A surface that interleaves tyrosines and aliphatic side chains with charged groups poses a problem of balance: a binder must cover nonpolar area while compensating every polar group it takes out of water. The site considered here, formed by helices and loops of a bacterial HEPN domain-containing protein, presented such a mixture to a 123-residue nanobody.

Target sequence: MWLLMNNREKYEYWLDIAEYDLETARANYGSNRYLYVVFMCQQAVEKIVKGLHVLYIGEEADRTHNIARVFNKIFNKEENSKIIIDKEFDNKAKEYMDFFGELLYYYIAERYPSYKEKLSTVISKDKAKSVLDKSEEVFVWLKSLSQYKG

Starting nanobody: EVQLLESGGGEVQPGGSLRLSCAASGFDFSGGINSWYRQAPGKQREWVSTIYYKGLAAYAESVKGRFTISRDNAKNTLYLQMSSLRAEDTAVYYCATDRLEFDDDEDRLKDYWGQGTLVTVKP

Structure prediction before any mutation:
Amino acid sequence: MWLLMNNREKYEYWLDIAEYDLETARANYGSNRYLYVVFMCQQAVEKIVKGLHVLYIGEEADRTHNIARVFNKIFNKEENSKIIIDKEFDNKAKEYMDFFGELLYYYIAERYPSYKEKLSTVISKDKAKSVLDKSEEVFVWLKSLSQYKG
Amino acid sequence: EVQLLESGGGEVQPGGSLRLSCAASGFDFSGGINSWYRQAPGKQREWVSTIYYKGLAAYAESVKGRFTISRDNAKNTLYLQMSSLRAEDTAVYYCATDRLEFDDDEDRLKDYWGQGTLVTVKP
Repeated sequence: MWLLMNNREKYEYWLDIAEYDLETARANYGSNRYLYVVFMCQQAVEKIVKGLHVLYIGEEADRTHNIARVFNKIFNKEENSKIIIDKEFDNKAKEYMDFFGELLYYYIAERYPSYKEKLSTVISKDKAKSVLDKSEEVFVWLKSLSQYKG
Repeated sequence: EVQLLESGGGEVQPGGSLRLSCAASGFDFSGGINSWYRQAPGKQREWVSTIYYKGLAAYAESVKGRFTISRDNAKNTLYLQMSSLRAEDTAVYYCATDRLEFDDDEDRLKDYWGQGTLVTVKP
């Protein structure tokens, strides 16, 4: 079935599972599971960016959790094939690349027990809310990027 | 090539202060998890402090309230501000970073260590 899907259909599949992860982040916030909020935000953003990779490149992204690395492969400045007409794309990309770097910390912290214990003592309700709100904002922006590829 | 170089160690009286520095080359500190460890003579290396993104920091109980970890991204330098120093703080202090590196189709957390800087708190 996957091999029969076109690139847009594969993107929609990635988007669906990314949206599920974002809903899971919201649920964890409601359940006071703040480390899981930030981790699920990382997962959601990773998946939609990997969906955009399939949409733009036509191939599955590398099996990395470094969102910035995947994003840069799609929107490489070296190529004059940049098709984004959004006047503020460069500003948004620069701002959100910084946030992708932040999300990598949350992936590492969840996966590596020595950092999970330490980070769980410093991720407050307010911090989790901030990360969740930023993830919602970034997710809407990333979703809008699918409109520039037919 | 990741390289870490600590400085700022020395001798100090009890109750004194020192600031340790760790300059990084070959990577940006903001791309990894940055920590200080220490090893007293005859003891195992122990964790002191870790800094995450944008100054989110954690401390070992023995140093809470006396030590502050920080990072200057413009200078690519990690700091440990030590105050109210005690004899038991005497140790070699190590800068360390853990980085997620993509190699051969997998992410792997790889640790990098400095050579250490000696802090001696006189009796």

All structures were computed, and each effect on binding was a prediction from the modelled interface, never a measurement. Each variant carried one swap and was compared with the template, the best design up to that point. Residues were numbered sequentially along each chain, without an antibody numbering scheme.

## Variant 1: p.Gly32Ser

Gly32, in the binder's first recognition loop (CDR1), formed a hydrogen bond through its backbone to target Tyr105. After p.Gly32Ser, the binder showed a predicted gain in affinity, and this variant became the template.

Serine kept that bond. Elsewhere, binder Ser30 lost its backbone bond to the same tyrosine, and binder Leu56 reached target Ile123. Being less flexible than glycine, serine may have steadied the loop while adding little bulk.

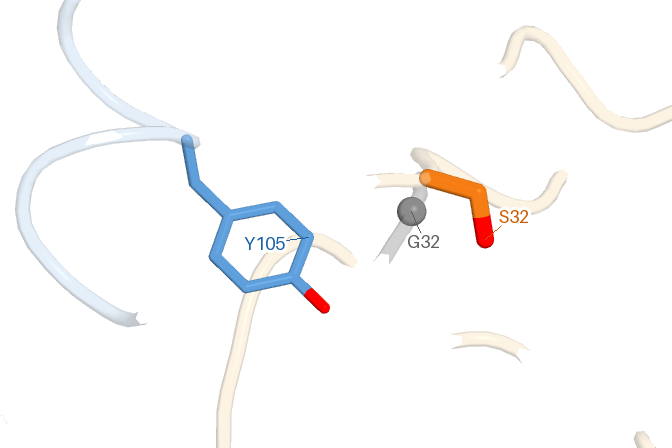
The p.Gly32Ser swap beside target Tyr105, with the old residue in gray, the new side chain in orange and the target in blue. The close-ups each come from a single predicted structure, whose polar contacts are dashed; the description keeps to bonds found in a majority of the models.

## Variant 2: p.Phe102Ser

The binder's CDR3 residue Phe102 lay against target Asp62, Arg63, Thr64 and Arg69. The p.Phe102Ser variant was compared with the template, and its predicted binding was judged worse.

Serine offered only a hydrogen bond to target Arg69. Binder Asp107 lost its bond to target Thr64, although binder Leu109 gained contact with target Tyr115. A small hydroxyl group apparently could not replace a broad ring, even among polar neighbours.

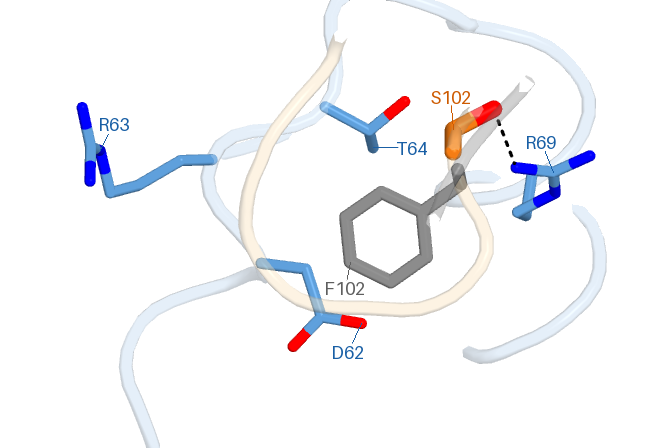
The p.Phe102Ser swap with target Asp62, Arg63, Thr64 and Arg69.

## Variant 3: p.Phe102Met

The same binder ring, spanning target Asp62 to Thor64 and Arg69, was exchanged for a flexible nonpolar chain. The takeaway for p.Phe102Met was that modelled binding deteriorated.

Methionine retained packing only against target Thr64. Taken with the serine result, this suggested that the flat shape of phenylalanine mattered beyond its hydrophobicity.

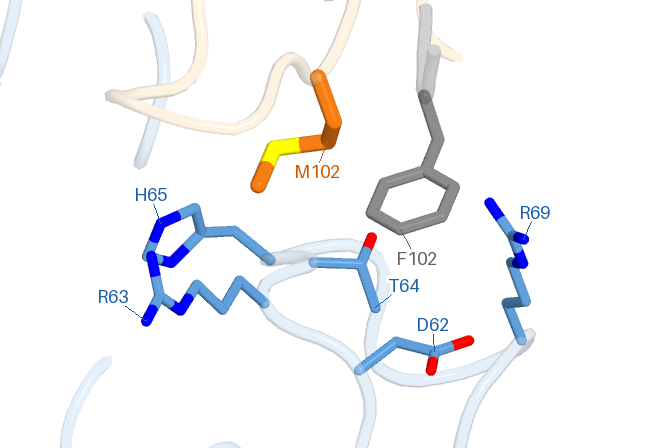
The p.Phe102Met swap with target Asp62, Arg63, Thr64, His65 and Arg69.

## Variant 4: p.Asp98Val

The binder's Asp98, in CDR3, rested against target Tyr115 and hydrogen-bonded to it. Grafting p.Asp98Val onto the template improved its predicted grip, and the swap was carried forward alongside Ser32.

Valine nestled among target Ile108, Tyr112 and Tyr115. New hydrogen bonds ran from binder Ser35 and Tyr37 to target Tyr115, and from binder Asp111 to target Tyr112. The swap probably spared the cost of burying a charge among nonpolar surfaces, while other residues met the tyrosines' polar needs.

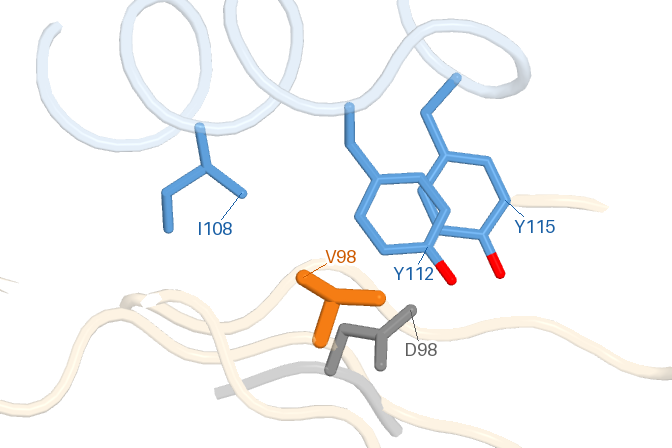
The p.Asp98Val swap with target Ile108, Tyr112 and Tyr115.

## Variant 5: p.Val98Glu

An acid next replaced binder Val98 amid target Ile108, Tyr112 and Tyr115. After p.Val98Glu, computed affinity fell below that of the template.

Glutamate touched both tyrosines and hydrogen-bonded to target Tyr115, but neither it nor binder Leu109 packed against target Ile108. Both acids had now ranked below valine, implying that a hydrogen bond here did not repay the desolvation of a carboxylate.

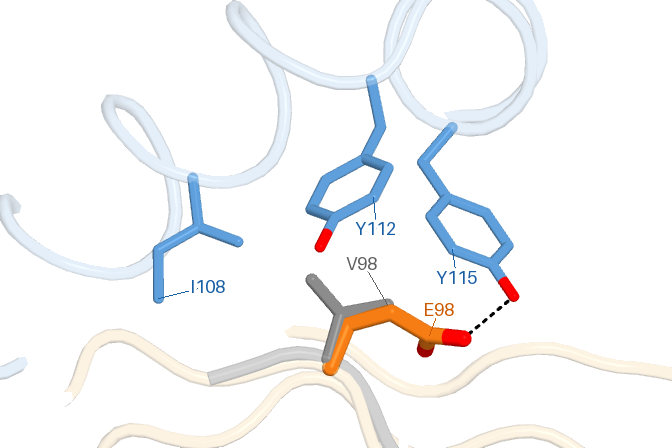
The p.Val98Glu swap with target Ile108, Tyr112 and Tyr115.

## Variant 6: p.Leu56Ala

Leu56, in the binder's CDR2, covered an aliphatic patch made of target Leu119, Val122 and Ile123. Set against the template, the p.Leu56Ala variant was predicted to bind far worse.

Alanine made no lasting contact, and binder Arg71 came away from target Tyr105. A salt bridge from binder Glu106 to target Arg63 and a hydrogen bond from binder Tyr53 to the backbone of target Asp98 did not compensate. A methyl group was probably too short to reach the patch.

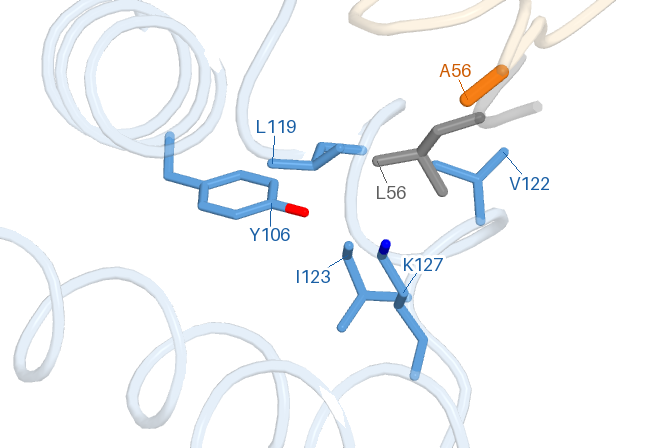
The p.Leu56Ala swap with target Tyr106, Leu119, Val122, Ile123 and Lys127.

## Variant 7: p.Tyr52Asp

The binder's CDR2 residue Tyr52 pressed against target Ala109, Tyr115 and Leu119 and hydrogen-bonded to the backbone of the latter two. For p.Tyr52Asp, the verdict was a steep deterioration in predicted binding.

The variant could not be placed reliably on the target, so its contacts were unknown. Aspartate presumably lacked both the ring that supplied packing and the reach needed for the backbone bonds.

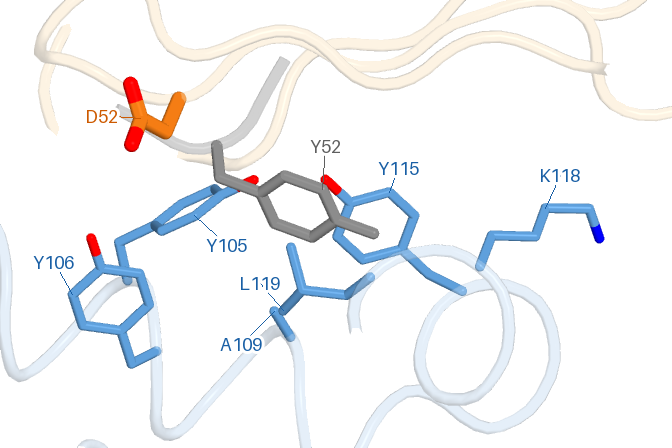
The p.Tyr52Asp swap with target residues including Ala109, Tyr115 and Leu119.

## Variant 8: p.Ser32Val

In the current template, binder Ser32 only grazed target Tyr105. Introducing p.Ser32Val greatly loosened the modelled grip.

Valine grazed the same tyrosine, so the contacts did not explain the loss. One possibility was that a side chain branched next to the backbone disfavoured the loop's conformation.

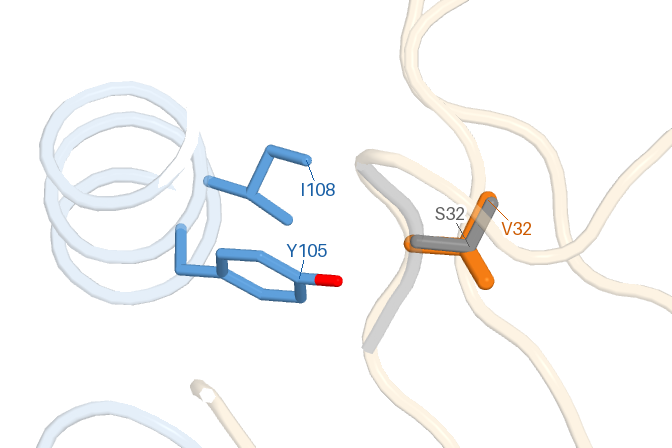
The p.Ser32Val swap with target Tyr105 and Ile108.

## Variant 9: p.Tyr53His

Tyr53, in the binder's CDR2, hydrogen-bonded to the target's Asp98 and lay along target Glu102 and Tyr105. After p.Tyr53His, the binder showed a large predicted loss in affinity.

No dependable binding geometry emerged. Although histidine is aromatic and can form hydrogen bonds, it may have been too short to combine the packing with the bond to the target's acid.

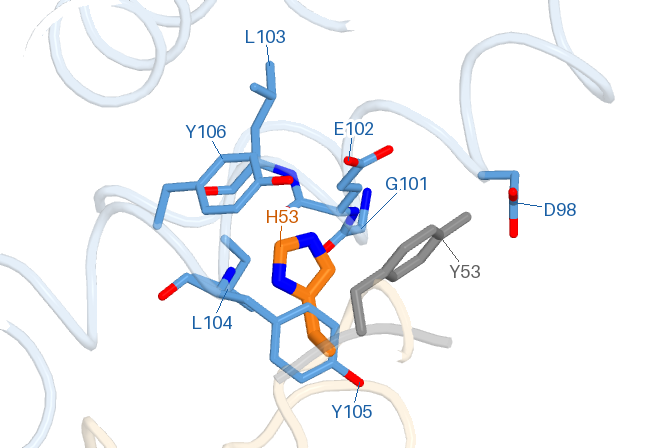
The p.Tyr53His variant laid onto the template's pose, near target Asp98, Glu102 and Tyr105.

## Variant 10: p.Leu56Trp

Binder Leu56, the partner of target Leu119, Val122 and Ile123, was this time enlarged. The p.Leu56Trp variant was assessed against the template, and its computed binding was far worse.

Its position on the target remained uncertain. With alanine also strongly disfavoured, the patch seemed to select for size and shape, and a rigid indole may not have fitted.

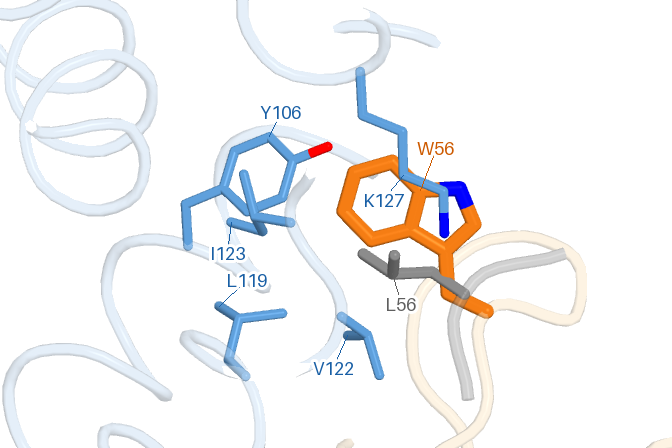
The p.Leu56Trp swap with target Tyr106, Leu119, Val122, Ile123 and Lys127.

## Variant 11: p.Tyr53Lys

A positive charge replaced binder Tyr53, which had contacted the target's acidic Asp98 and Glu102 as well as its Tyr105. The upshot of p.Tyr53Lys was that expected binding deteriorated sharply.

The modelled arrangement was too uncertain to establish any salt bridge. As with histidine, the likely deficit was tyrosine's pairing of a broad ring with a distal hydroxyl, which complementary charge did not replace.

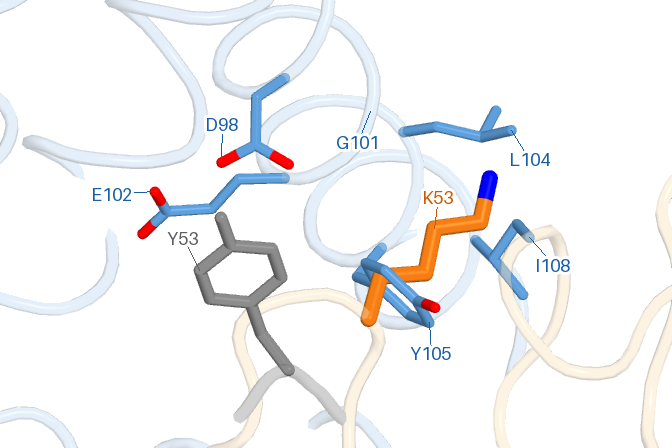
The p.Tyr53Lys variant laid onto the template's pose, near target Asp98, Glu102 and Tyr105.

## Variant 12: p.Ser32Ile

Binder Ser32, in glancing contact with target Tyr105, was exchanged for isoleucine. Grafting p.Ser32Ile onto the template loosened its predicted grip.

Isoleucine brushed target Tyr105 and Ile108, while binder Leu56 lost contact with target Leu119. The penalty was milder than for the smaller valine, so bulk alone was an unlikely cause. The branching common to both residues remained a plausible one.

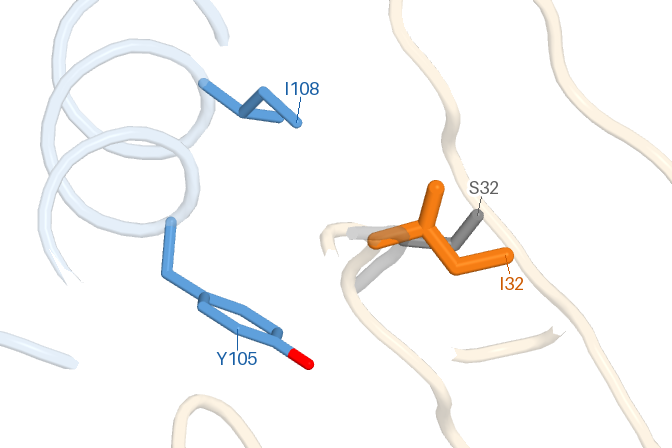
The p.Ser32Ile swap with target Tyr105 and Ile108.

## Variant 13: p.Asp28Thr

Asp28, in the binder's CDR1, had no persistent partner on the target. After p.Asp28Thr, predicted affinity rose, and the variant became the template, retaining Ser32 and Val98.

Threonine likewise stayed clear of the target, leaving the gain unexplained by contacts. An indirect effect on loop shape or overall charge was conceivable.

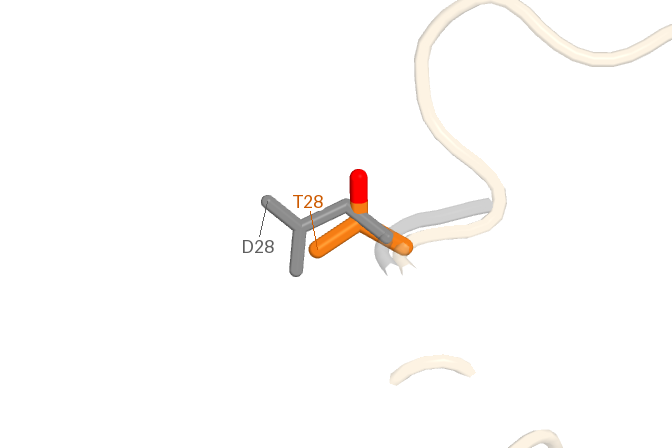
The p.Asp28Thr swap, with no target residue near enough to be drawn.

## Variant 14: p.Asp105Pro

The backbone of binder Asp105, in CDR3, hydrogen-bonded to target Arg63. Weighed against the new template, the p.Asp105Pro variant was predicted to bind worse.

Proline merely skimmed that arginine, and binder Phe102 lost its packing against target Asp62, Thr64 and Arg69. Proline restricts the backbone and lacks an amide hydrogen, so it may have reshaped the loop and displaced the nearby ring.

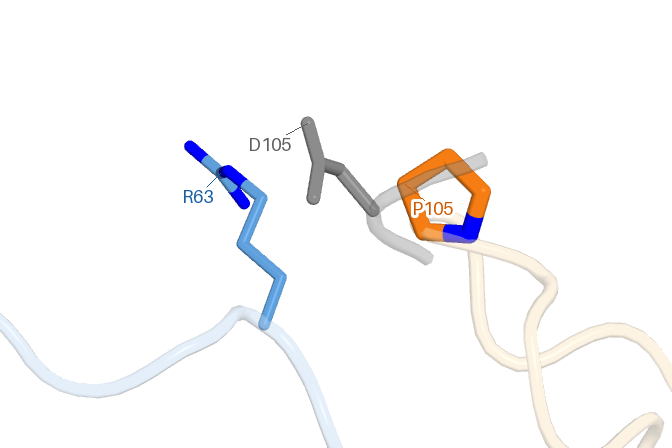
The p.Asp105Pro swap with target Arg63.

## Variant 15: p.Leu109Phe

The binder's CDR3 residue Leu109 leaned on target Ile108 and Arg111. The takeaway for p.Leu109Phe was a decline in computed binding.

Phenylalanine kept both partners and added target Tyr107 and Tyr112. Binder Leu56 gained contact with target Ile123, but binder Asp107 stopped packing against target His65. The ring may have crowded its own loop, offsetting the wider contact.

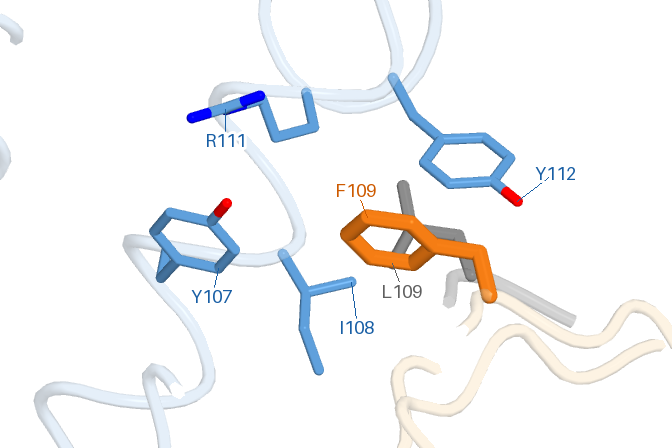
The p.Leu109Phe swap with target Tyr107, Ile108, Arg111 and Tyr112.

## Variant 16: p.Gly31Met

Gly31, in the binder's CDR1, made a backbone hydrogen bond to target Tyr105. Adding p.Gly31Met to the template weakened its predicted hold.

Methionine preserved the bond and also reached target Leu104, so the contacts gave no clear reason for the loss. The loop may have needed glycine's conformational freedom at this position.

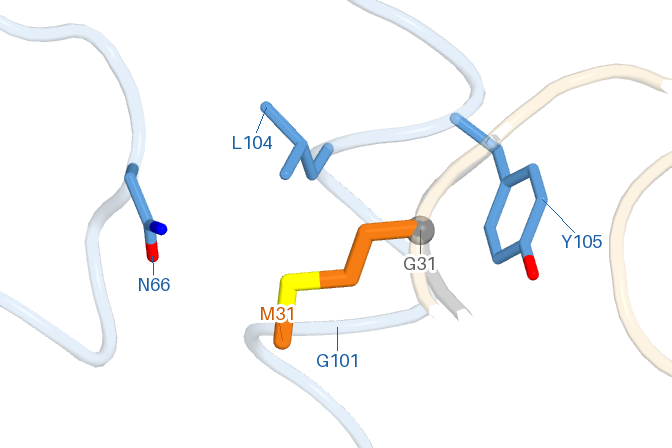
The p.Gly31Met swap with target Asn66, Gly101, Leu104 and Tyr105.

## The resulting design

The best design combined p.Asp28Thr, p.Gly32Ser and p.Asp98Val. It was predicted to bind far better than the starting nanobody, and its interface was modelled with confidence.

Final nanobody: EVQLLESGGGEVQPGGSLRLSCAASGFTFSGSINSWYRQAPGKQREWVSTIYYKGLAAYAESVKGRFTISRDNAKNTLYLQMSSLRAEDTAVYYCATVRLEFDDDEDRLKDYWGQGTLVTVKP

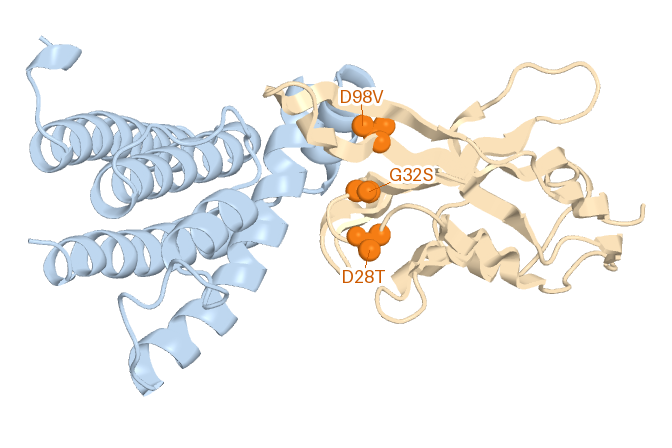
The final complex, with the target in pale blue, the binder in pale orange and the side chains that differ from the start as orange spheres.

The predictions favored a binder whose CDR2 kept tyrosines at positions 52 and 53, each combining packing with hydrogen bonding, and a medium-sized aliphatic leucine at 56. Every replacement tried at these positions carried a large penalty. In CDR3, they favored a compact, uncharged valine at 98 against target Tyr112 and Tyr115, a phenylalanine ring at 102 over target Asp62, Thr64 and Arg69, and leucine at 109. In CDR1, they preferred glycine at 31, serine at 32 and, for reasons not evident at the interface, threonine at 28.

The choices to avoid in the binder were acids at 52 or 98, histidine or lysine at 53, a much smaller or larger residue at 56, and loss of the ring at 102. Methionine at 31, branched side chains at 32, proline at 105 and phenylalanine at 109 also lowered predicted binding. Overall, the predictions favored side chains matched to the local shape and polarity of the target over those that simply touched more of it.